# Exploring a minibinder interface, variant by variant

The target is a DUF2442 domain-containing protein from Solirubrobacterales.

Target sequence: MNPSRTTITQVEPLAGHWLRLTFGDGAVHEVDLADLLQAGGVFGPIRDDRAVFEAVTLDREFGTIVWPGDVDLDPDVLRGDQAAASGAALRRRVVQAA

Starting binder: QRYKVKISVEFSYGYLPVKLSNVSEEEAKEIVKEILSIESPEELVKAVERIAEKYGVKVNKYFLDLEGEKKINKRIRVVPLN

A model of the two together, with the target as the first chain:
């Protein structure tokens, strides 16, 4: 059984609005959410409050990441397989290829 | 076999996440078909709210103004309940 390549199995908040994400196929990417978080609304606290940003956790039921308030993001977008609805750019560093 | 279903609707300035549990295979397929077929932001929100109510799930969100919304990403993840 091949694990889903976009299922997220580990999340670590980094400096700024970067996240380190481990995917189900073993890949590790670092992704900068700064542009995406500029949308405001439900993203405002995540952008503006460091404690909220760092409270990101793994939702193992669905293989996604989640912040307080049940705010999540699409792992396909985080992996770079799909464009964000807002058109936001996601800068990325591939730390470990699958 | 029963399923957990996550519906995520991403608007340019907000999103609507709904998690369902104990969904039959037939109902999961119907939810996918219905959500993917809806183009109107307002009708999509209504459909998601109706589905959530059917499963006794509260919709937790702050909606931004949908006036002029042009881009919507719809995602549905279906996973076995176990």
């Amino acid at each position: 059984m091949n694990p889903s390549r976009t299922t997220i199995t580990q999340v670590e908040p980094l400096a700024g609005h970067w996240l380190r994400l481990t995917f189900g196929d073993g890949a590790v990417h670092e992704v900068d959410l700064a542009d995406l978080l500029q949308a405001g609304g439900v993203f405002g606290p995540i952008r503006d409050d460091r404690a909220v940003f760092e409270a990101v956790t793994l939702d193992r039921e669905f293989g996604t990441i989640v912040w307080p308030g049940d705010v999540d993001l699409d792992p396909d977008v985080l992996r770079g397989d799909q464009a964000a609805a807002s058109g936001a750019a996601l800068r990325r560093r591939v730390v470990q290829a699958a | 076999q029963r399923y957990k279903v996550k519906i995520s609707v991403e608007f340019s300035y907000g999103y609507l996440p709904v998690k369902l549990s104990n969904v039959s295979e037939e109902e999961a397929k119907e939810i996918v078909k219905e959500i993917l077929s809806i183009e109107s932001p307002e009708e999509l929100v209504k459909a998601v709210e109706r589905i959530a109510e059917k499963y006794g799930v509260k919709v937790n969100k702050y909606f931004l103004d949908l006036e002029g919304e042009k881009k919507i990403n719809k995602r549905i993840r279906v996973v076995p309940l176990n």

Every structure and effect described here is computed rather than measured.

## 1. Binder positions 6 and 71

Alanine in place of Lys6, phenylalanine in place of Lys71: gain, loss, or wash? A predicted loss, so the starting binder remains the current lead. Lys6 rests against target Phe62 and forms a salt bridge with Asp72, while Lys71 touches target Ala85. The variant cannot be placed reliably, and either mutation could be responsible.

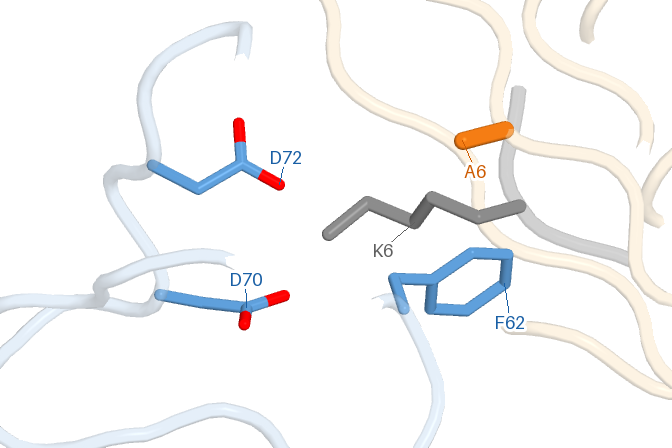
Alanine (orange) in place of binder Lys6 (gray), with target Phe62, Asp70 and Asp72 (blue). Here and below, any dashes link polar atoms that lie close in one sampled model; a bond that most other predictions lack is treated as absent in the text.

## 2. Binder positions 13 and 64

Is affinity likely to rise or fall with arginine in place of Tyr13 and serine in place of Leu64? Neither, by prediction, and the lead stands. Tyr13 only grazes target Ala39 and Gly41, and neither Leu64 nor the replacements make lasting contact, suggesting these loop positions contribute little here.

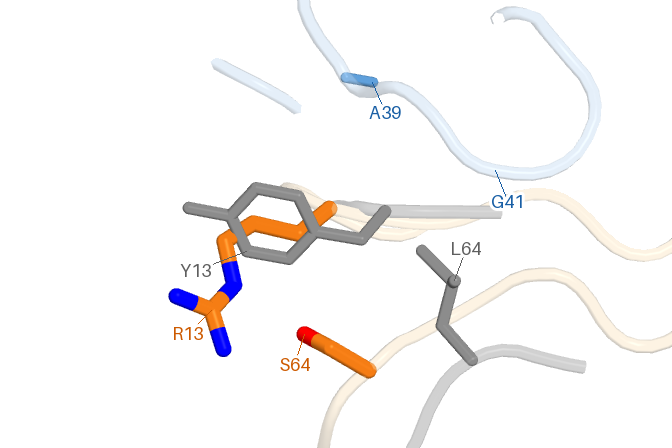
Arginine and serine in place of binder Tyr13 and Leu64, with target Ala39 and Gly41.

## 3. Binder positions 17 and 73

Does valine in place of Pro17, with alanine in place of Asn73, leave binding unchanged? Yes, predicted binding roughly holds, and neither is kept. Valine only brushes target Asp70, where proline packs. Alanine still touches target Ala85 but cannot hydrogen-bond to Ala83's backbone. New salt bridges from binder Lys6 and Lys19 may compensate.

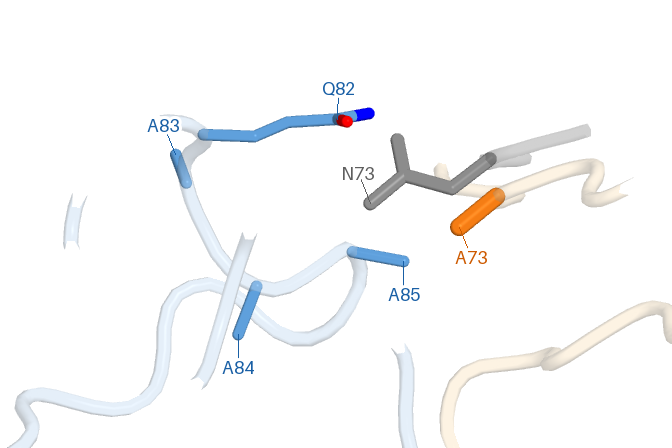
Alanine in place of binder Asn73, with target Gln82 through Ala85.

## 4. Binder positions 15 and 44

Arginine in place of Tyr15, isoleucine in place of Leu44: gain, loss, or wash? A predicted gain, making this the current lead. Position 15, on the second strand, trades target Val42 and Val71 for Phe43 and keeps its hydrogen bond to Asp72's backbone. Binder Lys6 gains a hydrogen bond to target Thr64. Arginine may suit this acidic neighborhood, though helical Ile44, without steady target contact, could also contribute.

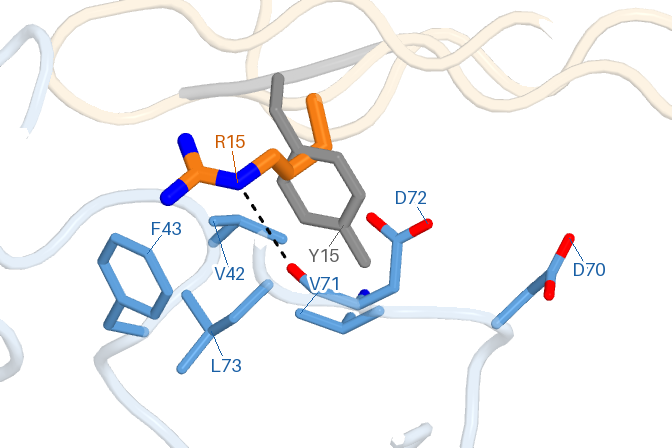
Arginine in place of binder Tyr15, with target Val42, Phe43, Val71 and Asp72.

## 5. Binder position 14

Is glutamate in place of Gly14 likely to raise or lower affinity? It is predicted to lower it, and is dropped. Both residues merely skim target Val42, but the binder loses contacts elsewhere with target Val42, Asp76 and Gln82. The local contacts offer no explanation.

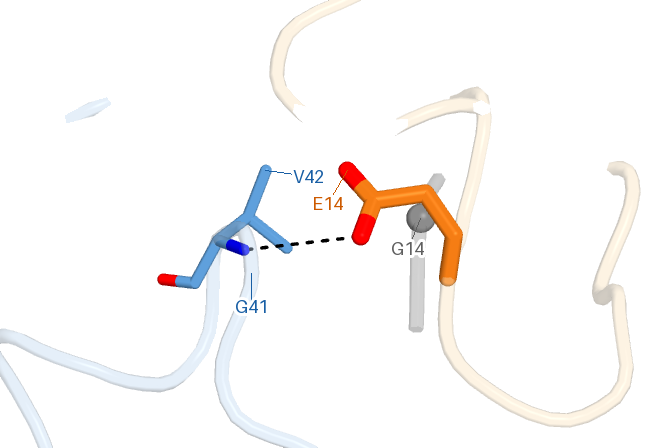
Glutamate in place of binder Gly14, with target Gly41 and Val42.

## 6. Binder positions 6 and 13

Does leucine in place of Lys6, with phenylalanine in place of Tyr13, leave binding unchanged? No, predicted binding falls, and the lead stays. Leucine cannot reproduce lysine's bonds to target Thr64 and Asp72. Tyr13 pairs backbone to backbone with target Val42, as phenylalanine also could, so leucine is the likelier culprit, though the variant's placement is uncertain.

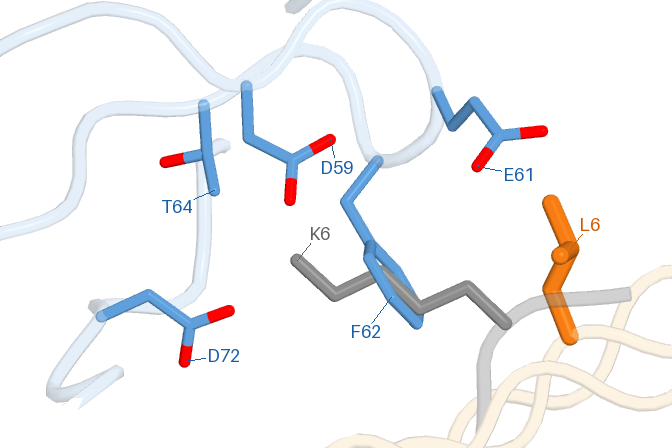
Leucine in place of binder Lys6, with target Phe62, Thr64 and Asp72.

## 7. Binder position 12

Alanine in place of Ser12: gain, loss, or wash? A predicted wash, so serine stays. Either loop residue sits against target Ser86, suggesting the binder's hydroxyl is dispensable.

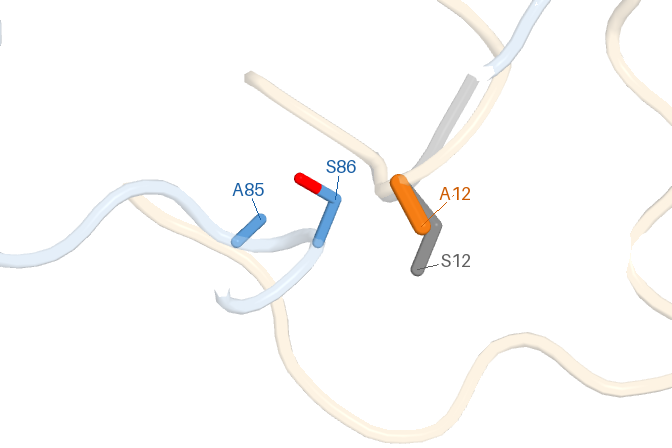
Alanine in place of binder Ser12, with target Ala85 and Ser86.

## 8. Binder positions 15 and 77

Is affinity likely to rise or fall with glutamate in place of Arg15 and histidine in place of Arg77? It is predicted to fall sharply, and both are discarded. Arg15 bonds to target Asp72's backbone, while Arg77 hydrogen-bonds to target Thr6 and Phe62's backbone. No dependable arrangement emerges for the variant. Nearby acids may repel glutamate, and histidine may lack arginine's reach.

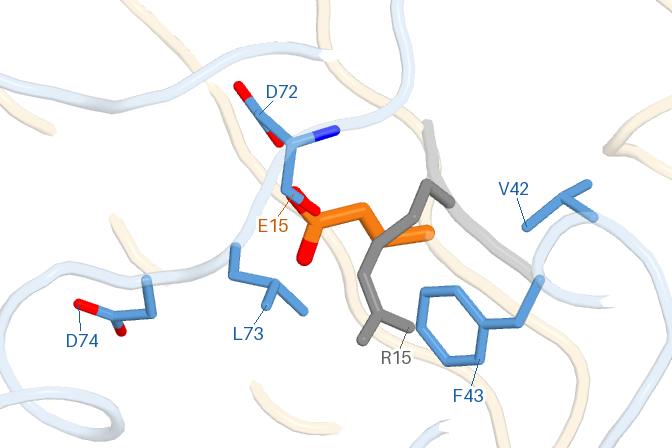
Glutamate in place of binder Arg15, with target Phe43, Asp72 and Asp74.

## 9. Binder position 62

Does threonine in place of Tyr62 leave binding unchanged? No, modelled binding weakens, so tyrosine stays. This loop residue leans on target Val42, which the smaller threonine apparently cannot reach. Binder Tyr13 also loses its backbone bond to that valine.

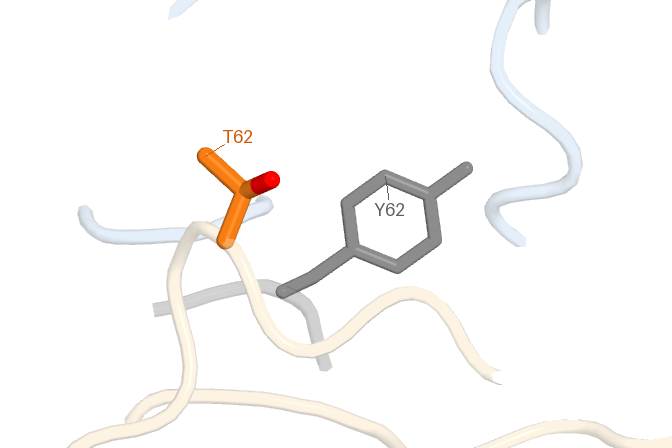
Threonine in place of binder Tyr62, with the old binder overlaid on the new pose.

## 10. Binder positions 6 and 12

Leucine in place of Lys6, tyrosine in place of Ser12: gain, loss, or wash? A computed loss, leaving the lead intact. The variant's position is unresolved. Leucine again removes the charge that pairs with target Asp72, while tyrosine might crowd target Ser86, where serine fits.

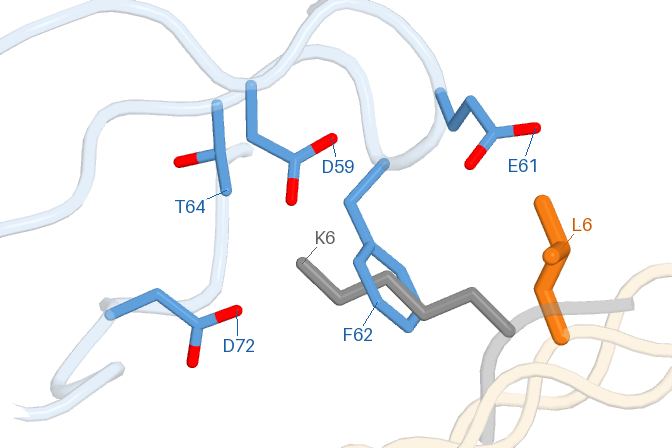
Leucine in place of binder Lys6, with target Asp59, Phe62 and Asp72.

## 11. Binder position 73

Is valine in place of Asn73 likely to raise or lower affinity? Predicted affinity drops, so asparagine stays. It hydrogen-bonds to target Gln82 and Ala83's backbone, whereas the variant finds no convincing fit. Since alanine is tolerated in variant 3, albeit in another background, valine's branched shape may matter more than the missing bonds.

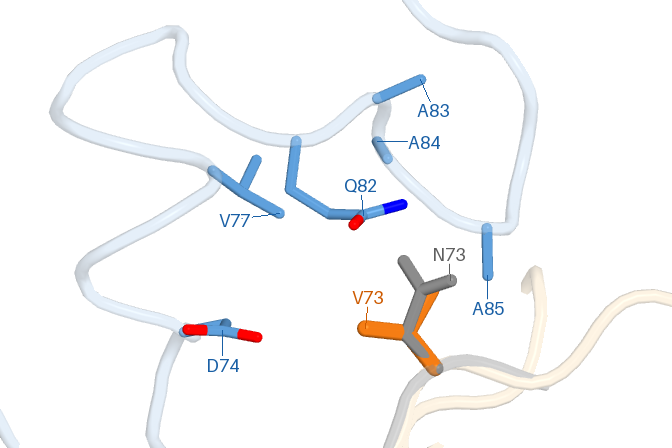
Valine in place of binder Asn73, overlaid on the earlier pose, with target Gln82, Ala83 and Ala85.

## 12. Binder positions 8 and 10

Does alanine in place of Ser8, with lysine in place of Glu10, leave binding unchanged? No, predicted binding falls steeply, and neither is kept. On the first strand, Ser8 hydrogen-bonds to target Asp72, and Glu10 to target Ala85's backbone. Removing the hydroxyl, reversing the charge, or both may explain why the variant has no trustworthy placement.

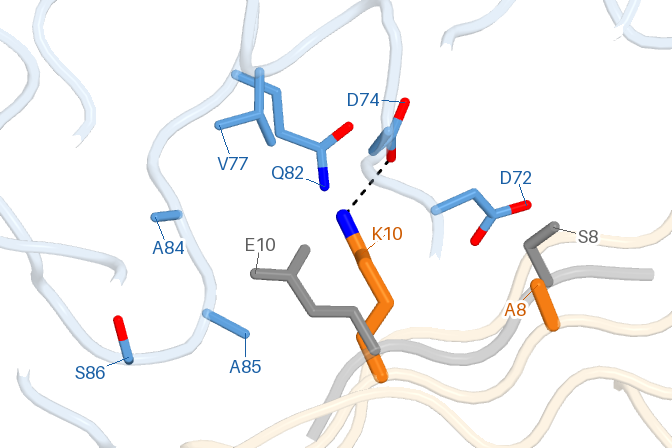
Alanine and lysine in place of binder Ser8 and Glu10, with target Asp72, Asp74 and Ala85.

## 13. Binder position 79

Histidine in place of Val79: gain, loss, or wash? A predicted loss, so valine remains. From the third strand it presses against target Phe62. The variant's contacts are uncertain, but a larger, more polar ring probably suits this hydrophobic spot less well.

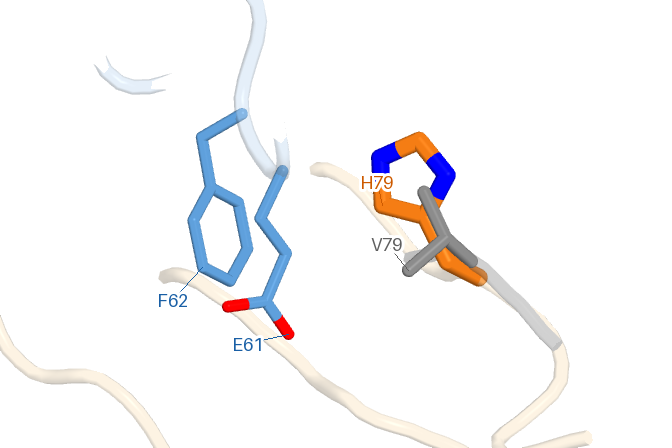
Histidine in place of binder Val79, with target Glu61 and Phe62.

## 14. Binder positions 13 and 70

Is affinity likely to rise or fall with glycine in place of Tyr13 and threonine in place of Lys70? It is expected to fall, and the lead holds. Tyrosine's contacts with target Ala39 and Val42 vanish, perhaps because glycine loosens the loop. Neither residue at binder position 70 steadily touches the target, though an indirect effect is possible.

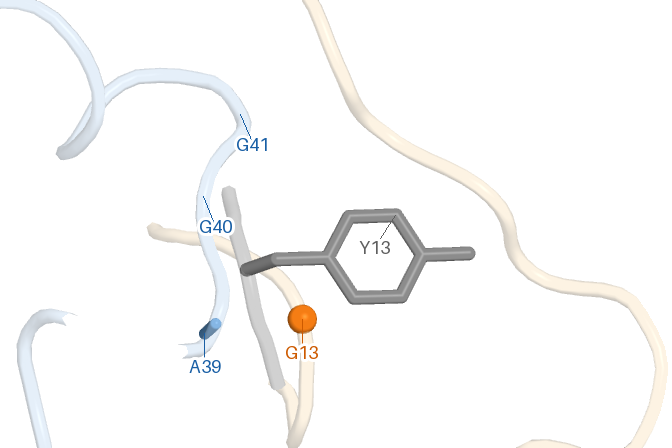
Glycine in place of binder Tyr13, with target Ala39, Gly40 and Gly41.

## 15. Binder positions 10 and 77

Does glutamine in place of Glu10, with phenylalanine in place of Arg77, leave binding unchanged? No, computed binding declines, and both are dropped. Glutamine removes a like charge near target Asp74, but phenylalanine cannot supply arginine's hydrogen bonds to target Thr6 and Phe62. With the complex poorly defined, either mutation could be at fault.

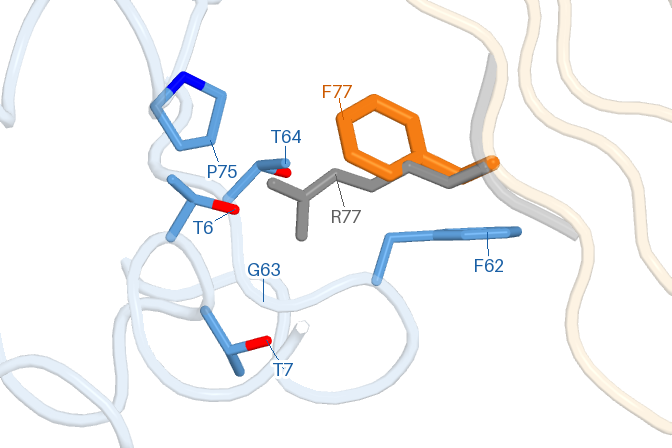
Phenylalanine in place of binder Arg77, overlaid on the earlier pose, with target Thr6, Phe62 and Pro75.

## 16. Binder positions 10 and 15

Aspartate in place of Glu10, tyrosine in place of Arg15: gain, loss, or wash? A predicted gain, and both enter the current lead. The binder shifts: position 10 leaves target Asp74 to brush Val42 and Phe43, perhaps easing repulsion. The restored tyrosine lies against target Val42, Asp70 and Val71 and bonds to Asp70's backbone. Binder Lys6 gains a salt bridge to target Asp70 but releases Thr64, and binder Ser12 and Tyr13 lose contacts. Neither mutation can be credited alone.

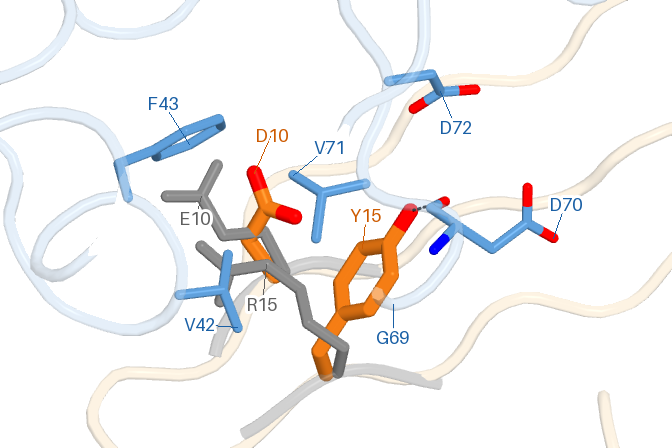
Aspartate and tyrosine in place of binder Glu10 and Arg15, with the old binder overlaid on the new pose beside target Val42, Phe43, Asp70 and Val71.

## 17. Binder position 19

Is arginine in place of Lys19 likely to raise or lower affinity? It is predicted to raise it, and is kept. Arginine preserves lysine's salt bridges to target Asp59 and Glu61 and its packing against Phe62, and adds a bridge to Asp70. Its broad guanidinium group probably spans this acidic cluster better.

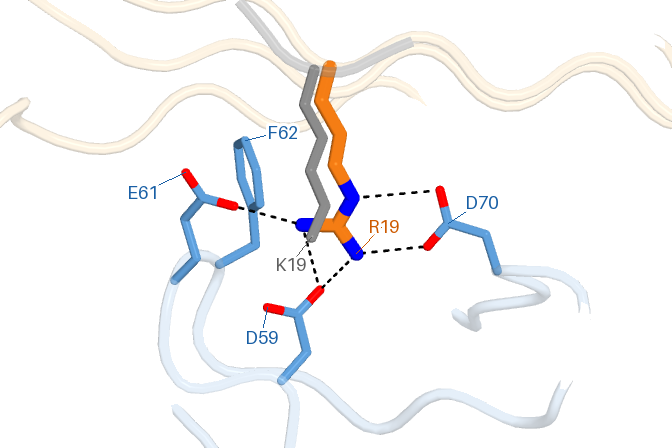
Arginine in place of binder Lys19, with target Asp59, Glu61, Phe62 and Asp70.

## What this target wants

Variant 17 is the best overall, with a confidently modelled interface and predicted binding far better than the starting binder's. It carries aspartate in place of Glu10, arginine in place of Lys19 and isoleucine in place of Leu44.

Final binder: QRYKVKISVDFSYGYLPVRLSNVSEEEAKEIVKEILSIESPEEIVKAVERIAEKYGVKVNKYFLDLEGEKKINKRIRVVPLN

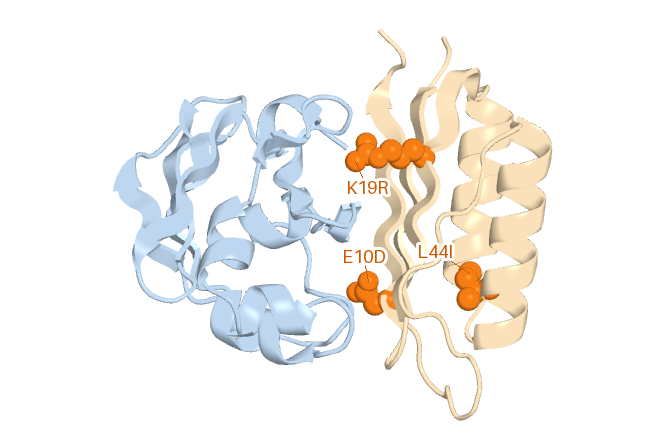
The final complex, with the target pale blue, the binder pale orange and side chains that differ from the start as orange spheres.

The predictions favor binder strands bearing long, positive side chains that pack around target Phe62 and pair with the surrounding acids. Binder Lys4 meets target Glu61, Lys6 meets target Asp70 and Asp72, and Arg19 spans target Asp59, Glu61 and Asp70. Binder Ser8 and Arg75 also engage target Asp72, while binder Arg77 bonds to target Phe62's backbone.

They also favor a compact hydrophobic residue at binder position 79, tyrosine over threonine at 62, and the short Asp10 together with aromatic Tyr15 near target Val42 and Phe43. On the binder, they disfavor glutamate at 14, valine at 73 and histidine at 79. Less certainly, because the mutations come in pairs, they argue against removing the charge at 6 or 77, or placing lysine at 10, glycine at 13 or glutamate at 15.